# Fitting a minibinder to a bacterial four-helix bundle

The binder covers a helical surface of its target, a bacterial four-helix bundle protein, where aromatic and aliphatic side chains lie among several arginines. Every structure and outcome here is computed, and none comes from an experiment.

Target: MASFRELKVWQLGTELAIDVYGATRSFPNDERFGLISQMRRAAVSIPSNIAEGHGRNSTPEMIRFCGYALGSVAELETQITISQGLGFGNSNELTSVLEKCDTTSRMLHGLIRSNRGRDNHNSGSANE

Starting binder, 64 residues: MEDEEEEDEEDRRFYNYMKRFADVFEYIAKQGSEDVKEDAREDAEEFKRELKRWLERRKKRKKK

Mutations always belong to the binder. Each trial is compared with the reference, the best design so far.

## Trial 1: R20S, Y27H, D43E

R20 forms a salt bridge with target E52, Y27 touches target W10 and T14, and D43 hydrogen-bonds to target Y21. What happens when all three change?

Result: Predicted affinity falls. The model cannot place this binder reliably, and no single mutation can be blamed.

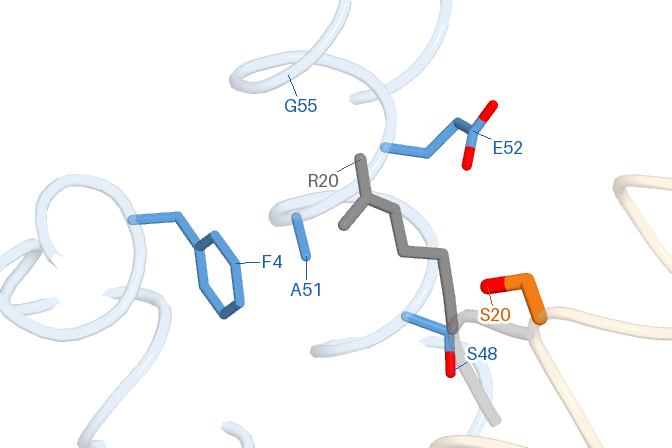
R20S near target S48, A51 and E52, with the old side chain gray, the new one orange and target residues blue. Only one of the repeated predictions is pictured each time, with dashes for its possible hydrogen bonds; the description keeps to bonds found in a majority of the models.

## Trial 2: R13M, D43T, E50Q

R13 grazes target Y68, D43 bonds to target Y21, and E50 pairs with target R41. How do three neutral replacements fare?

Result: The variant scores below the reference, with no dependable pose. Removing two acids facing an arginine-rich surface may contribute.

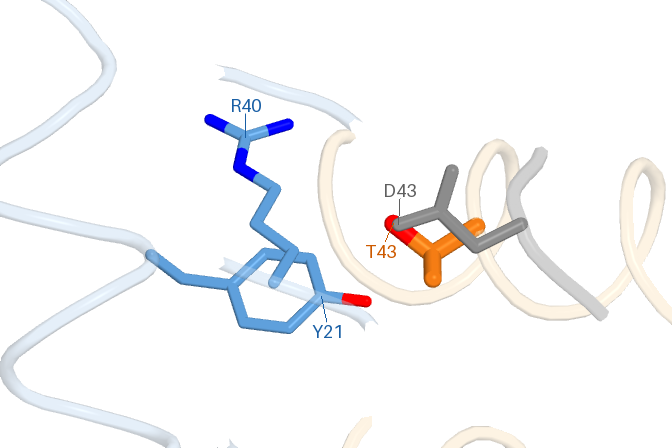
D43T near target Y21 and R40, with the variant laid onto the earlier design's pose.

## Trial 3: R20A

Besides pairing with target E52, R20 on the first helix lies against target S48 and A51. What does trimming it do?

Result: The mutation is predicted to be harmless but is not adopted. Alanine only brushes S48, so the salt bridge seems dispensable.

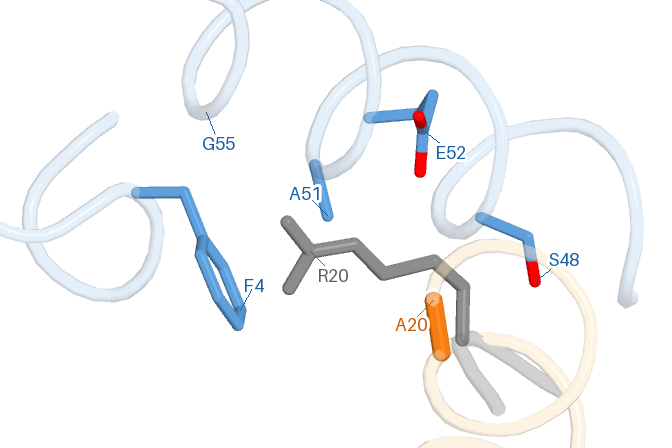
R20A beside target S48, A51 and E52.

## Trial 4: Y27H

Y27 rests on target W10 and T14. How does a smaller ring compare?

Result: Predicted affinity holds steady, and the reference stays. Histidine keeps both contacts. Suspicion for trial 1 shifts toward D43E, though R20S or the combination could be responsible.

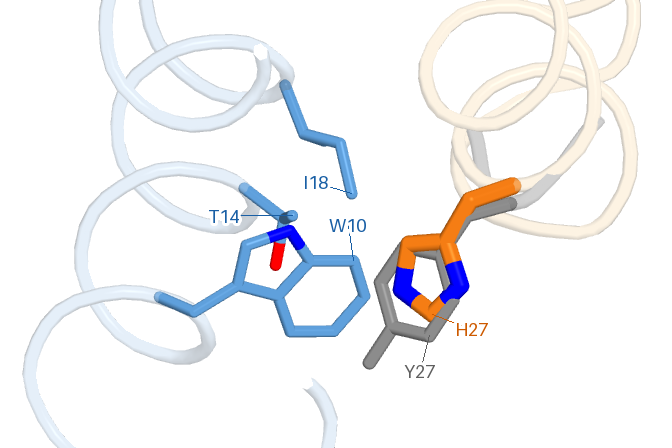
Y27H beside target W10 and T14.

## Trial 5: V36E

V36, in the loop between the binder's helices, touches target Y21. What does an acid do here?

Result: The modelled interface deteriorates, and the pose becomes uncertain. A charged group may be a poor substitute for valine beside an aromatic ring.

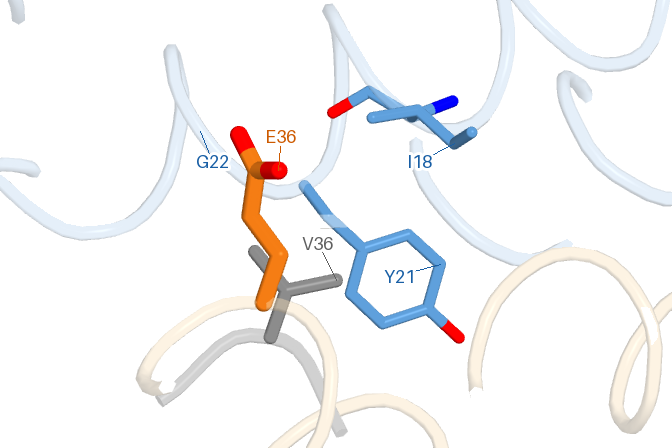
V36E near target I18, Y21 and G22.

## Trial 6: F47Q

F47, on the second helix, leans against target R41. How does an amide compare with the ring?

Result: Predicted affinity rises, and F47Q joins the reference. Glutamine hydrogen-bonds to R41, probably suiting arginine's polar tip better than phenylalanine does.

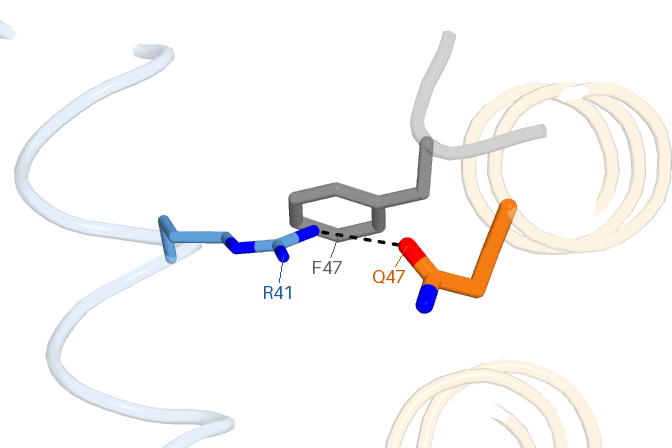
F47Q beside target R41.

## Trial 7: R20W, F25S, D39G

R20 pairs with target E52, F25 covers target Y21 and V44, and D39 bridges to target R25 and R40. What follows from replacing them together?

Result: Predicted affinity falls sharply, and no trustworthy pose emerges. Added bulk, lost packing, lost charge and a helix-loosening glycine are all possible causes.

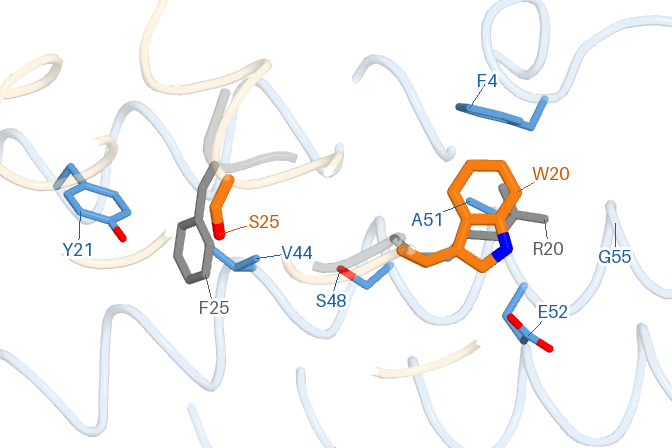
R20W and F25S near target Y21, V44, S48 and E52.

## Trial 8: F21M

F21, on the first helix, contacts target R41, S45 and S48. What does a flexible nonpolar chain do in its place?

Result: The modelled interface improves greatly, and F21M is carried forward. Methionine keeps those contacts and reaches target V44. Phenylalanine also touched V44 in the starting design, so a closer fit may matter more than the extra contact.

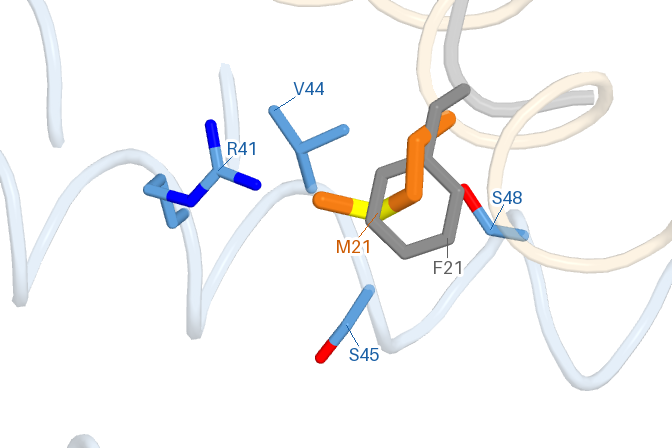
F21M among target R41, V44, S45 and S48.

## Trial 9: D43Y

D43 reaches from the second helix to hydrogen-bond with target Y21. How does tyrosine fare there?

Result: It is predicted to be very harmful, leaving the binder's placement unresolved. All three variants lacking D43 have scored lower, and this one isolates the position. A short, acidic hydrogen-bond acceptor seems to suit it.

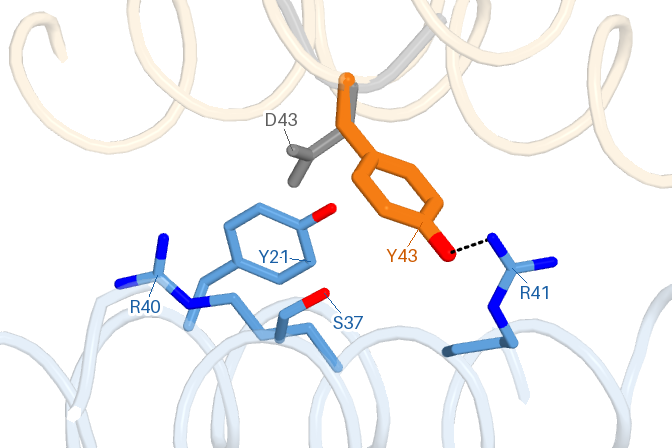
D43Y near target Y21, R40 and R41.

## Trial 10: A40M

A40, also on the second helix, sits against target Y21. What does a longer side chain bring?

Result: The variant scores far below the reference and has no reliable pose. Alanine probably fills a space too tight for methionine.

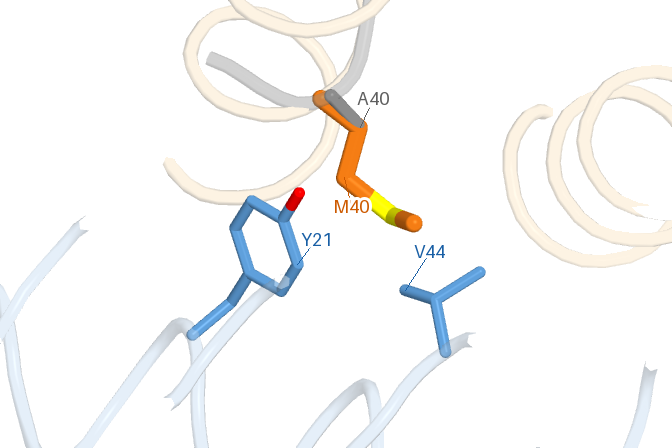
A40M near target Y21 and V44.

## Trial 11: R13Q, F25Y, G32L

R13 lies near the like charges of target R56 and R64. F25 touches target Y21, R41 and V44, while loop residue G32 has no steady partner. What do these mutations do together?

Result: Predicted affinity rises, and all three enter the reference. Q13 hydrogen-bonds to R64 and lies against R56 and target F65. Y25 keeps Y21 and V44, L32 covers target I18 and Y21, and binder V36 shifts from Y21 to target R25. Relieved repulsion and new nonpolar packing are both plausible reasons, but neither is isolated.

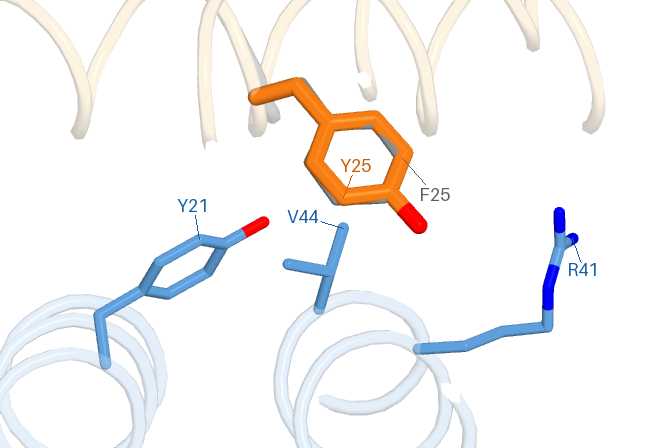
F25Y beside target Y21, R41 and V44.

## Trial 12: E9Y, Q13D, A40Q

E9 pairs with target R56, Q13 meets target R56, R64 and F65, and A40 touches target Y21. How does this combination compare?

Result: The modelled interface deteriorates. D13 takes over the salt bridge to R56 but gives up R64 and F65, and Y9 finds no lasting partner. Q40 still touches Y21 while binder Y25 loses it, which may again reflect crowding at position 40.

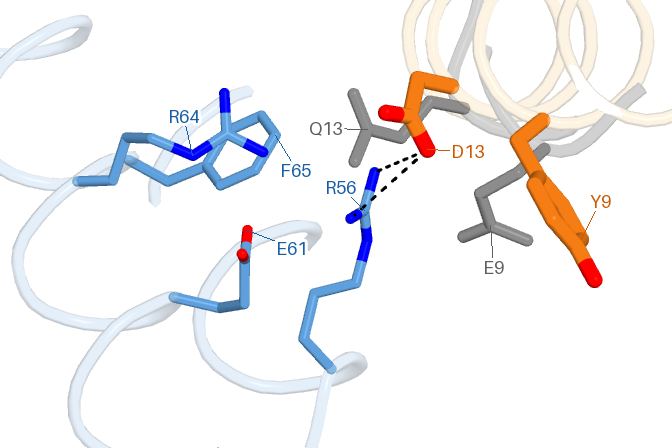
Q13D and E9Y near target R56, R64 and F65.

## Trial 13: N16K

N16, on the first helix, only skims target E52. What does a positive charge do here?

Result: Predicted affinity falls. Lysine ends up near target R56, and binder E9 loses its salt bridge to that arginine. Repulsion is the likely cost.

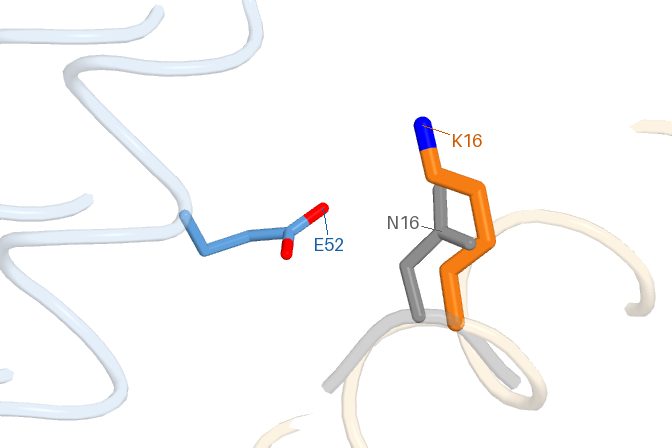
N16K near target E52.

## Trial 14: D35A

Loop residue D35 lies against target R25 and forms a salt bridge with it. What happens with alanine?

Result: The mutation is predicted to be very harmful. A35 makes no stable contact. Unlike the salt bridge removed in trial 3, this one appears important, perhaps because it anchors the loop.

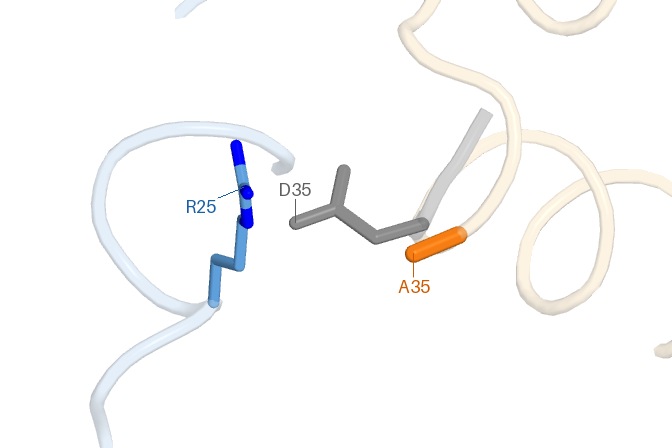
D35A beside target R25.

## Trial 15: V36Q

V36 now rests against target R25. How does a neutral polar residue do?

Result: It scores below the reference. Glutamine still touches R25, but binder L32 loses target I18 and binder V24 loses target P47. With glutamate also scoring lower, the position seems to prefer a compact nonpolar residue.

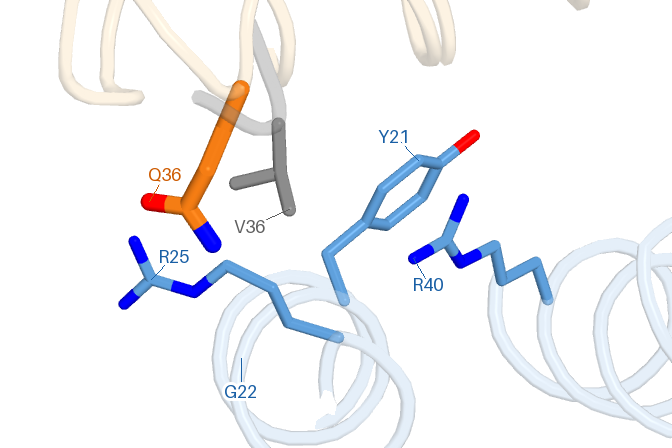
V36Q near target Y21, R25 and R40.

## Trial 16: R20H, V24R, Q31N

R20 pairs with target E52, V24 sits on target V44 and P47, and Q31 touches target I18. What is their joint effect when mutated?

Result: The modelled interface deteriorates. H20 adds contact with target F4, and R24 with target W10. However, R24 approaches the like charge of target R5, and both N31 and binder I28 lose I18. Repulsion and lost packing may outweigh the gains.

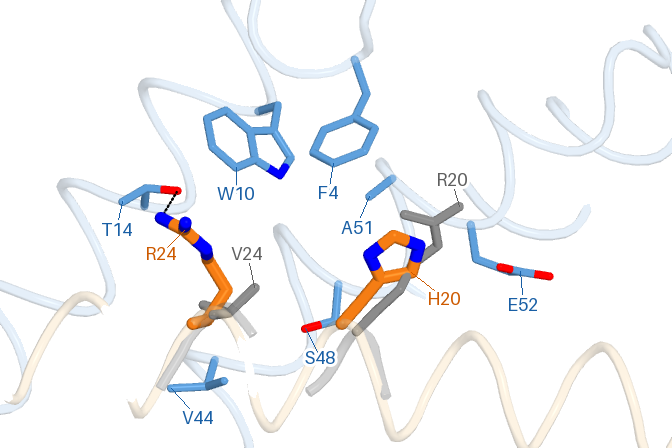
R20H and V24R near target F4, W10, V44 and E52.

## Trial 17: R20A

R20 still contacts target S48, A51 and E52. How does alanine fare in the present reference?

Result: Predicted affinity is essentially unchanged, and R20 stays. A20 touches only S48, again suggesting that the E52 pairing adds little.

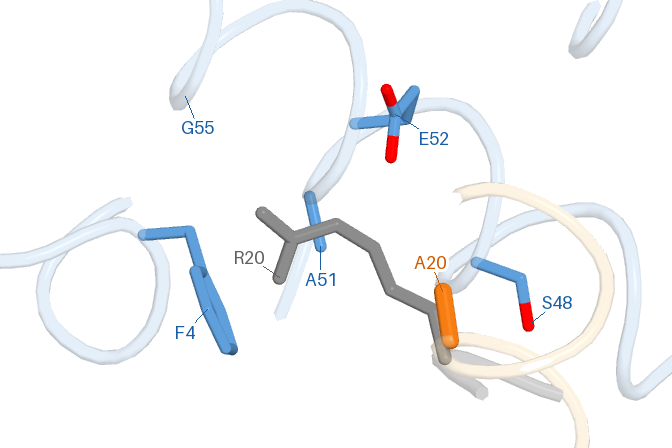
R20A near target S48, A51 and E52.

## Trial 18: M21Q, L32Y, V36E

M21 lies along target V44, S45 and S48, L32 covers target I18 and Y21, and V36 touches target R25. What do more polar residues do at these positions?

Result: The variant scores far below the reference, with no convincing pose. V36E was already unfavorable alone, and the other two mutations may further disturb nonpolar packing.

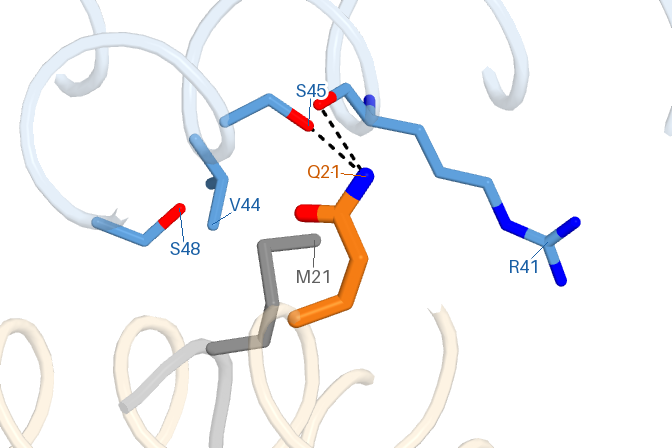
M21Q among target R41, V44, S45 and S48.

## What this target wants

The best design is that of trial 11, carrying R13Q, F21M, F25Y, G32L and F47Q. It scores far above the start, and its interface is modelled with confidence.

Its sequence: MEDEEEEDEEDRQFYNYMKRMADVYEYIAKQLSEDVKEDAREDAEEQKRELKRWLERRKKRKKK

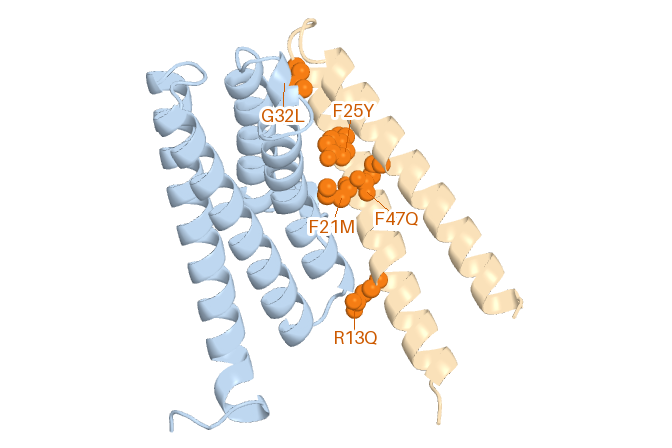
The final complex, with the target pale blue, the binder pale orange and side chains that differ from the start as orange spheres.

The predictions favor a closely fitted nonpolar center. Binder M21, the clearest single gain, lies along target V44, S45 and S48, while V24, Y25, I28 and L32 cover the patch formed by target I18, Y21, V44 and P47. Position 40 is best kept small and position 36 compact and nonpolar.

Around that center, they favor acids and amides facing the target's polar groups: D35 for R25, D43 for Y21 and Q47 for R41. Q13 near R64 and D39 near R32 and R40 fit this pattern, though neither was tested alone. Position 20 tolerates alanine, and position 27 histidine.

The things to avoid, by these predictions, are bulk at 40 or 43, long polar side chains at 36, loss of the acid at 35, and added positive charge near the target's arginines.